The target is NAD(P)H-quinone oxidoreductase subunit I, chloroplastic.

Target sequence: MPKVSFREDRCKGCGLCITVCPKKIINFVDKLNAKGYHSANVPVNKMEECVGCAACGRICPDCVITVEKE

Starting nanobody, numbered sequentially along the chain: QVQLQESGGGLVQPGGSLRLSCAASGYTSDRAIDNWVRQAPGEGREWVSGIWVSDGNTYYADSVKGRFTIARDNVKNTLYLLMDSLKSDDTAVYYCARLQYDYSIRGWDAYWGQGTQVTVSS

A model of the two together, with the target as the first chain:
Amino acid sequence: MPKVSFREDRCKGCGLCITVCPKKIINFVDKLNAKGYHSANVPVNKMEECVGCAACGRICPDCVITVEKE
Amino acid sequence: QVQLQESGGGLVQPGGSLRLSCAASGYTSDRAIDNWVRQAPGEGREWVSGIWVSDGNTYYADSVKGRFTIARDNVKNTLYLLMDSLKSDDTAVYYCARLQYDYSIRGWDAYWGQGTQVTVSS
């Protein structure tokens, strides 16, 4: 099962990962992270929809996304 | 459904300035972030700047800090990018992008403009 992880403390909230997700499962988090940004993540209840394409990891300018195939 | 239209691109000499505009029409929401994203020839897309609609907080890529300013006119629903001290490596097609929350799908959607060319050359 594919799994995607975000280093939310390093995310600057640009939203590029949201633009490339074919399943539209990436959300902005409502709370600000320690740097004052709305980070992105995939909610736990949407993780099973991930297809493991890694497009989000490839586009992230801050390199905060890891995609694992299982 | 949101439609975005960029304007204001052109040819400018190094050290010059330009102002880009992005007019938004259609359904819009305050739970949104507006962005400028650029793409140079033969390269991937590079995020430039963003502004959250609800609180007006602005964010910049390190490569443009101190030179570019993002702003919104909330009455006209128009996004701006003021570019100063332009360099040849700022040459790119500049796109506006809006990400907004859609309560009907309980998720975030992205909308893109067609892009406007900025060329910095002597």

All structures and binding outcomes described here are predicted by computation, not measured.

## Position 59: tryptophan

What does Tyr59Trp, a larger ring in the binder's CDR2, do to the starting design? The calculation disfavors it, so the starting design remains the baseline, the best design so far. Neither version can be placed reliably on the target, which leaves no contacts to explain the difference.

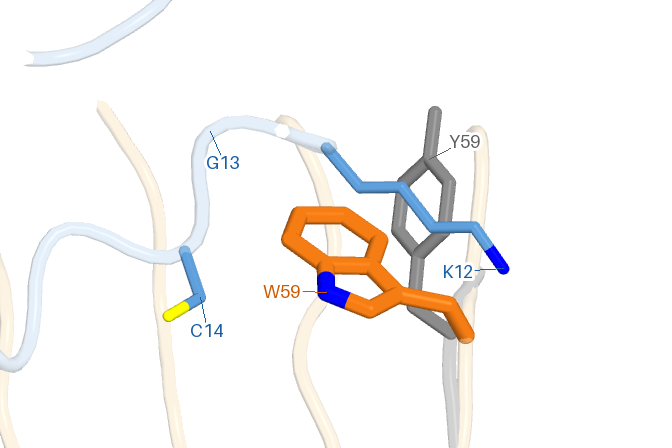
Tyr59Trp near target Lys12, Gly13 and Cys14, with the old binder laid onto the new pose, the old side chain in gray, the new one in orange and target residues in blue. These views use one predicted model apiece and draw its polar contacts as dashes; a bond that most other predictions lack is treated as absent in the text.

## Position 110: glutamine

How does Ala110Gln fare in CDR3? It too is disfavored. A small methyl group becomes a longer, polar side chain, but the binding arrangement is uncertain before and after, so we cannot say what either one meets.

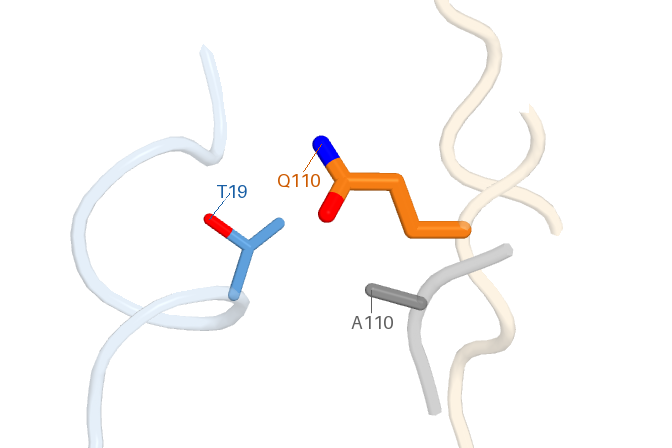
Ala110Gln beside target Thr19.

## Position 52: arginine

What if Trp52Arg trades a CDR2 ring for a positive charge? This candidate is disfavored, and the baseline stays. There is still no trustworthy model of the complex from which to read a reason.

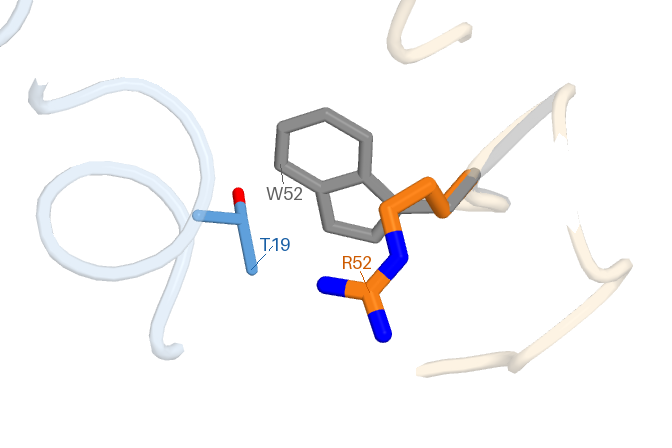
Trp52Arg near target Thr19, with the old binder overlaid on the new pose.

## Position 35: leucine

And Asn35Leu, which replaces a polar amide in CDR1 with a hydrocarbon of similar size? The calculation favors it, and Leu35 enters the baseline. The nanobody now has a credible placement, in which Leu35 just grazes target Cys14. So light a touch hardly explains the gain. Leucine may suit this nonpolar neighbor, or it may help shape the binder's own surface.

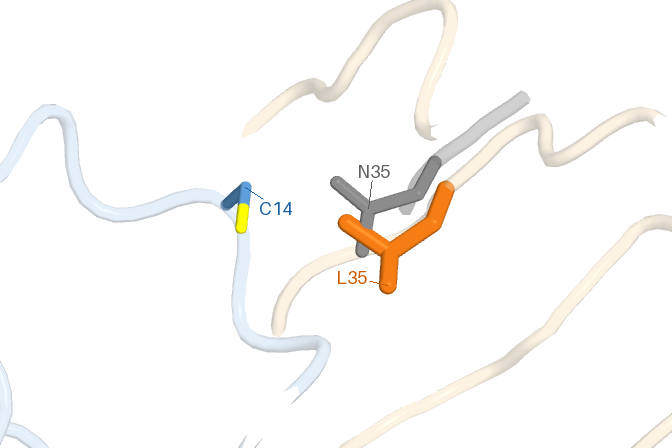
Asn35Leu beside target Cys14.

## Position 31: tyrosine

What follows when Arg31Tyr removes a charge from CDR1? The mutation is disfavored against the new baseline. Binder Arg31 forms a salt bridge with Asp30 in a target loop, whereas Tyr31 finds no lasting partner and the nanobody adopts a different pose. A neutral ring cannot replace that charge pair, which may help orient the binder.

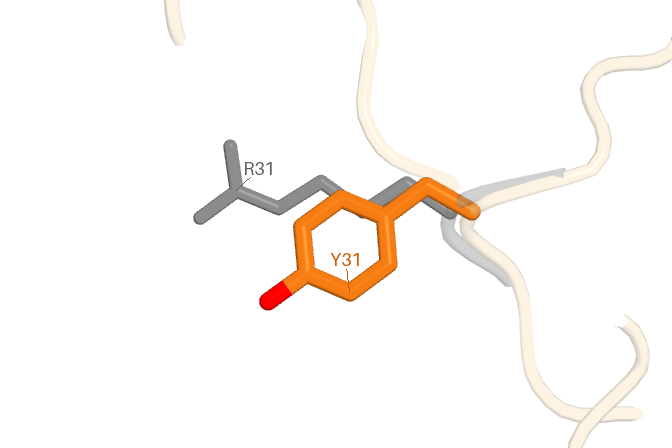
Arg31Tyr, with the old binder overlaid on the new pose and no target residue close enough to draw.

## Position 105: phenylalanine

How does CDR3 respond to the extra bulk of Ile105Phe? The calculation disfavors it. Binder Ile105 brushes target Lys24 and Lys46, but Phe105 keeps no consistent contact. The pose shifts, and binder Leu99 loses its packing against Ile18 in a target helix. The rigid ring plausibly fits poorly here, with a cost that spreads beyond its own position.

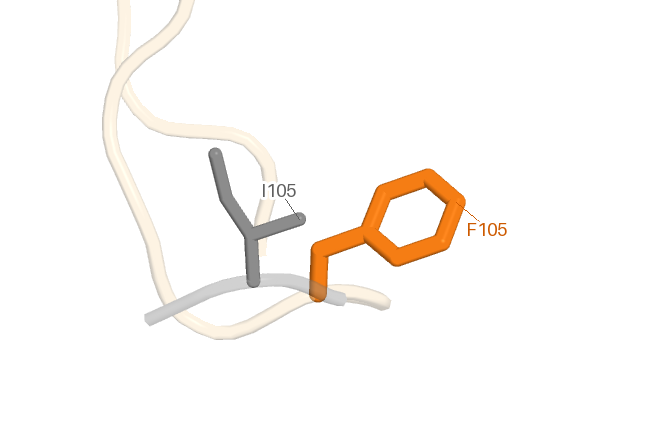
Ile105Phe, with the old binder overlaid on the new pose and no target residue within drawing range.

## Position 33: phenylalanine

What about the same exchange in CDR1, Ile33Phe? Here it is favored, and Phe33 joins Leu35 in the baseline. Both isoleucine and phenylalanine rest against target Phe28, but the new ring may pair better with that aromatic surface. Binder Trp47, in the framework, also gains a hydrogen bond to the backbone of target Cys14, so part of the benefit may be indirect.

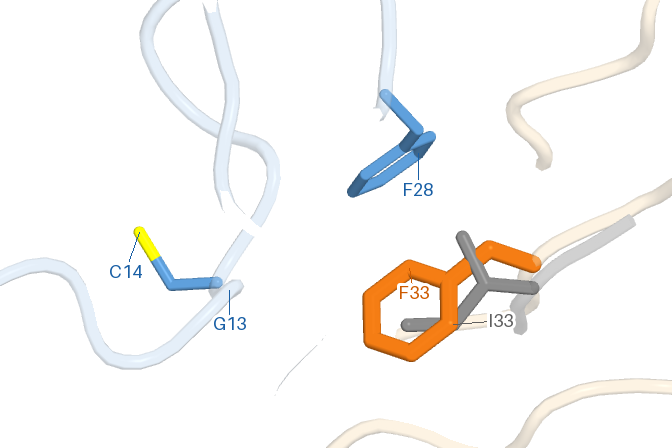
Ile33Phe with target Gly13, Cys14 and Phe28.

## Position 52: tyrosine

What comes of swapping one aromatic residue for another with Trp52Tyr? The candidate is strongly disfavored. In the baseline, binder Trp52 lies against target Phe28 and His38, while with tyrosine the complex has no dependable arrangement. Tryptophan's fused rings probably span the two target residues in a way that a single ring cannot.

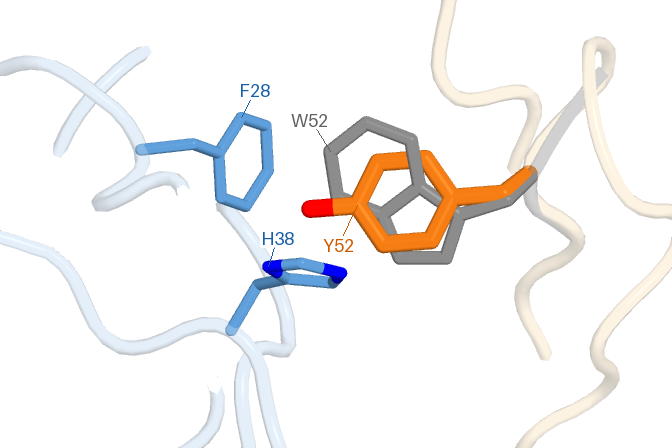
Trp52Tyr laid onto the earlier design's pose, with target Phe28 and His38.

## Position 108: leucine

How does Trp108Leu do, keeping a CDR3 side chain hydrophobic while shrinking it? The calculation disfavors it by a wide margin. Binder Trp108 presses against target Asn27 and Phe28, and the leucine variant can no longer be placed with confidence. This suggests that the site calls for a broad, flat surface as well as hydrophobicity.

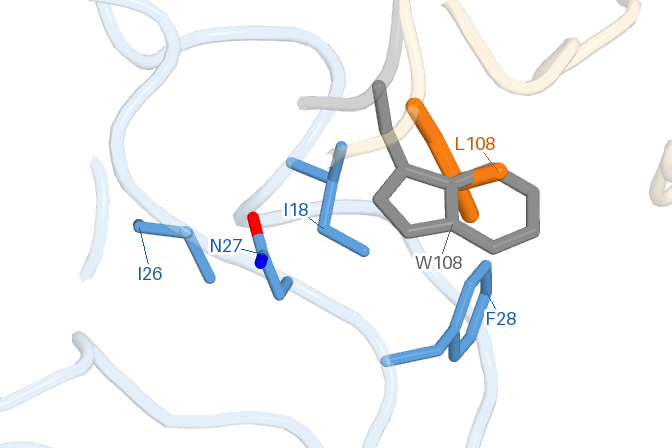
Trp108Leu laid onto the earlier design's pose, with target Ile18, Ile26, Asn27 and Phe28.

## Position 33: lysine

What happens when Phe33Lys puts a flexible, charged chain in CDR1? The calculation has no clear preference, and the baseline keeps Phe33. Lys33 still leans on target Phe28, presumably through its hydrocarbon stem, and adds a hydrogen bond to the backbone of target Gly13. Binder Val37 also picks up contact with target Leu16.

In exchange, binder Trp47 loses its hydrogen bond to target Cys14, and binder Ile105 stops packing against target Lys24. The gains and losses appear to cancel.

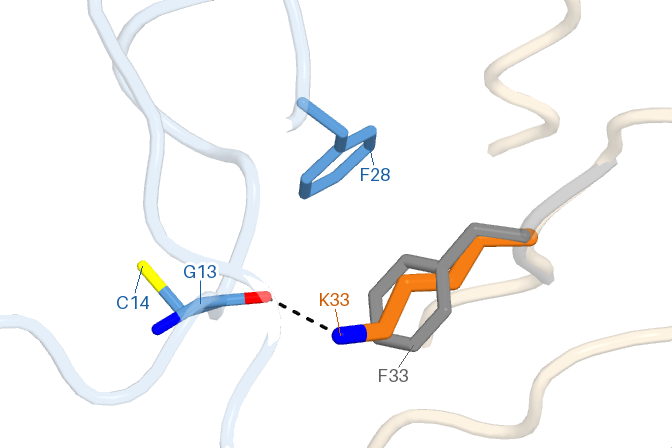
Phe33Lys with target Gly13, Cys14 and Phe28.

## Position 33: methionine

And if the chain is flexible but uncharged, as in Phe33Met? This one is disfavored. Met33 preserves the contact with target Phe28, but the hydrogen bond from binder Trp47 to target Cys14 disappears. Lysine loses that bond too, so the difference may be that methionine brings no new interaction in return.

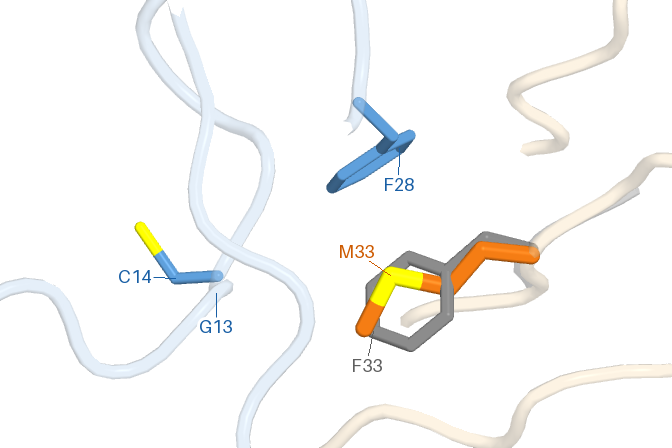
Phe33Met with target Gly13, Cys14 and Phe28.

## Position 107: serine

What does Gly107Ser do by adding a small polar side chain to CDR3? It is favored by the calculation, and the baseline now carries Phe33, Leu35 and Ser107. Glycine only skims target Asn27 and Lys46, whereas serine hydrogen-bonds to Asn27 and to the backbone of target Lys24.

Nearby, binder Asp109 gains packing against Lys24, although the backbone of binder Arg106 gives up a hydrogen bond to Lys46. A compact hydroxyl seems well suited to the polar groups of this target loop.

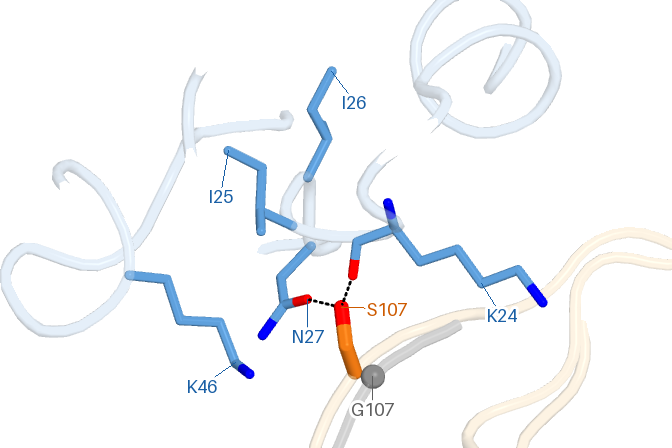
Gly107Ser with target Lys24, Ile25, Ile26, Asn27 and Lys46.

## Position 107: aspartate

With target lysines nearby, how does Ser107Asp fare? It is heavily disfavored. In place of serine's hydrogen bonds to target Lys24 and Asn27, we have a complex whose arrangement is uncertain. Aspartate is larger, and its charged side chain cannot donate a hydrogen bond. Either feature could outweigh any attraction to the lysines.

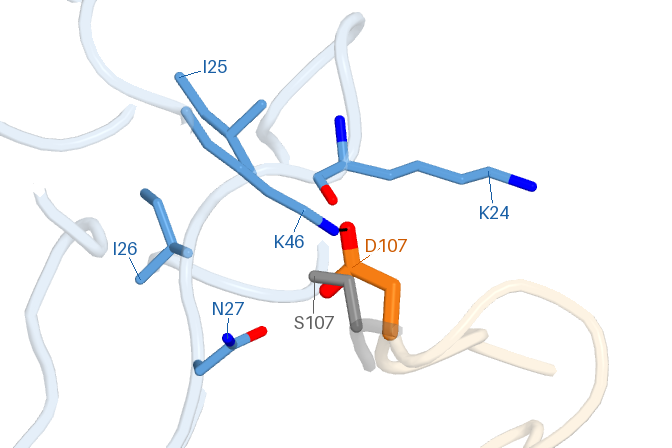
Ser107Asp with target Lys24, Ile25, Ile26, Asn27 and Lys46.

## Position 106: tyrosine

What about Arg106Tyr, one step back along CDR3? The calculation disfavors the mutation. Both side chains make only glancing contact with target Asn27 and Lys46, so the contacts do not account for this result.

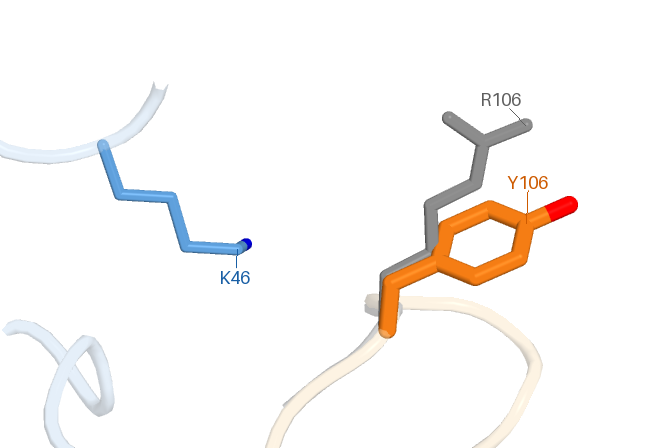
Arg106Tyr beside target Lys46.

## Position 109: leucine

What if Asp109Leu replaces an acid in CDR3 with a hydrocarbon of similar shape? The candidate is disfavored. Binder Asp109 both lies against target Lys24 and forms a salt bridge with it, and leucine retains only the packing.

The neighbors adjust as well: the backbone hydrogen bond to target Lys46 passes from binder Ile105 to Arg106, and binder Ser107 loses its bond to target Asn27. The missing charge pair is a likely cost, though we cannot separate it from these other changes.

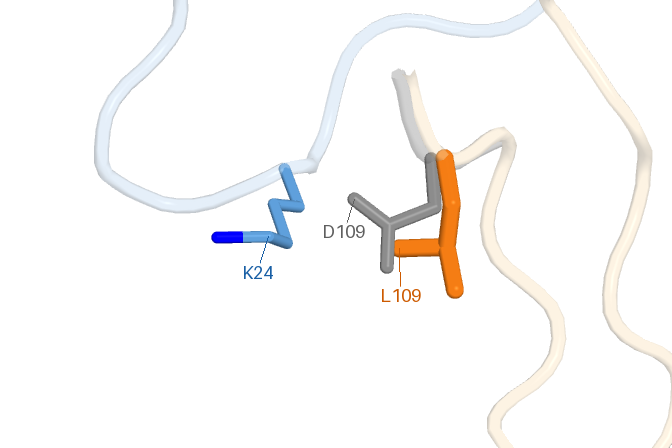
Asp109Leu beside target Lys24.

## Position 105: threonine

How does the smaller, more polar side chain of Ile105Thr compare? It is neither clearly favored nor disfavored, and Ile105 stays. Isoleucine sits against target Lys24 and hydrogen-bonds through its backbone to target Lys46, while threonine merely grazes Lys46.

The backbone of binder Arg106 takes over that bond, but binder Ser107 loses its hydrogen bonds to target Lys24 and Asn27, and binder Asp109 loses its packing against Lys24. These losses do not explain an even outcome, and they caution us against crediting serine's earlier gain to its hydrogen bonds alone.

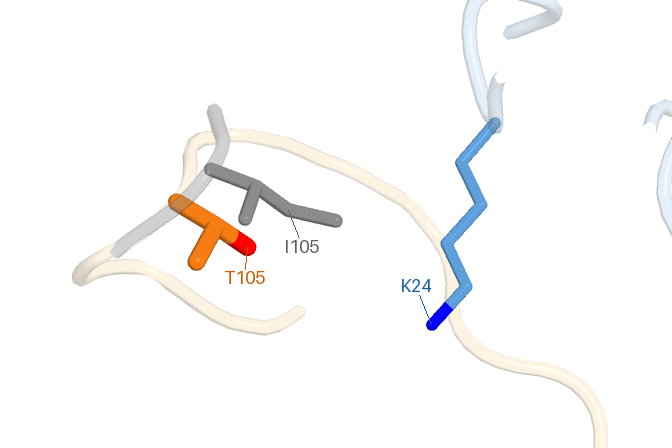
Ile105Thr beside target Lys24.

## Position 33: glycine

What happens when Phe33Gly removes this CDR1 side chain altogether? The calculation strongly disfavors it. The packing against target Phe28 is gone, and Gly33 makes no persistent contact in its place.

Hydrogen bonds also vanish between binder Trp47 and target Cys14, binder Ile105 and target Lys46, and binder Ser107 and target Asn27, while binder Arg106 gains a backbone bond to Lys46. Every other residue tried at position 33 reaches Phe28, which suggests that filling this space steadies the wider interface.

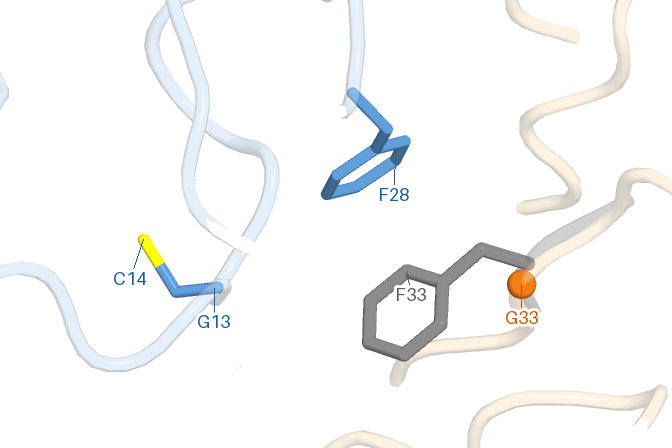
Phe33Gly with target Gly13, Cys14 and Phe28.

## What does this target want?

The best design combines Ile33Phe, Asn35Leu and Gly107Ser. The calculation favors it greatly over the starting nanobody, although its predicted interface is only moderately confident.

Final sequence: QVQLQESGGGLVQPGGSLRLSCAASGYTSDRAFDLWVRQAPGEGREWVSGIWVSDGNTYYADSVKGRFTIARDNVKNTLYLLMDSLKSDDTAVYYCARLQYDYSIRSWDAYWGQGTQVTVSS

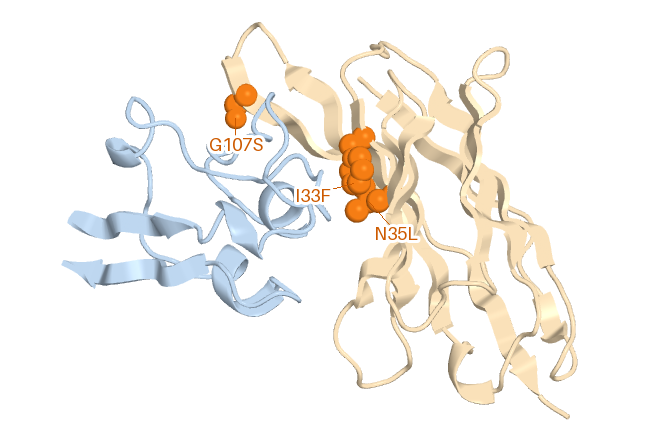
The whole final complex, with the target in pale blue, the binder in pale orange and the side chains that differ from the start as orange spheres.

The predictions favor a binder that surrounds target Phe28 with large side chains, here Phe33, Trp52 and Trp108. Position 33 has some latitude, since lysine does about as well as phenylalanine, while isoleucine and methionine do less well. Leucine is preferred to asparagine at binder position 35.

Among the binder's polar residues, the predictions favor Arg31 opposite target Asp30, Asp109 opposite target Lys24, and a small, neutral serine at 107 beside target Lys24 and Asn27. Binder position 105 accepts isoleucine or threonine, and arginine is preferred to tyrosine at 106 for reasons the contacts leave open.

The rest of the modelled interface is mostly hydrophobic packing. Binder Trp47 meets target Cys14 and Leu16, and binder Leu99 covers target Gly15, Ile18, Thr19 and Phe28. Binder Tyr59 rests on target Tyr37, and binder Ala110 and Trp112 on target Thr19. None of these is varied once the pose is credible, so their ideal side chains remain unknown.

The predictions argue against removing either salt bridge or putting phenylalanine at binder position 105. They argue most strongly against shrinking Trp52 or Trp108, stripping the side chain from position 33, or placing aspartate at 107.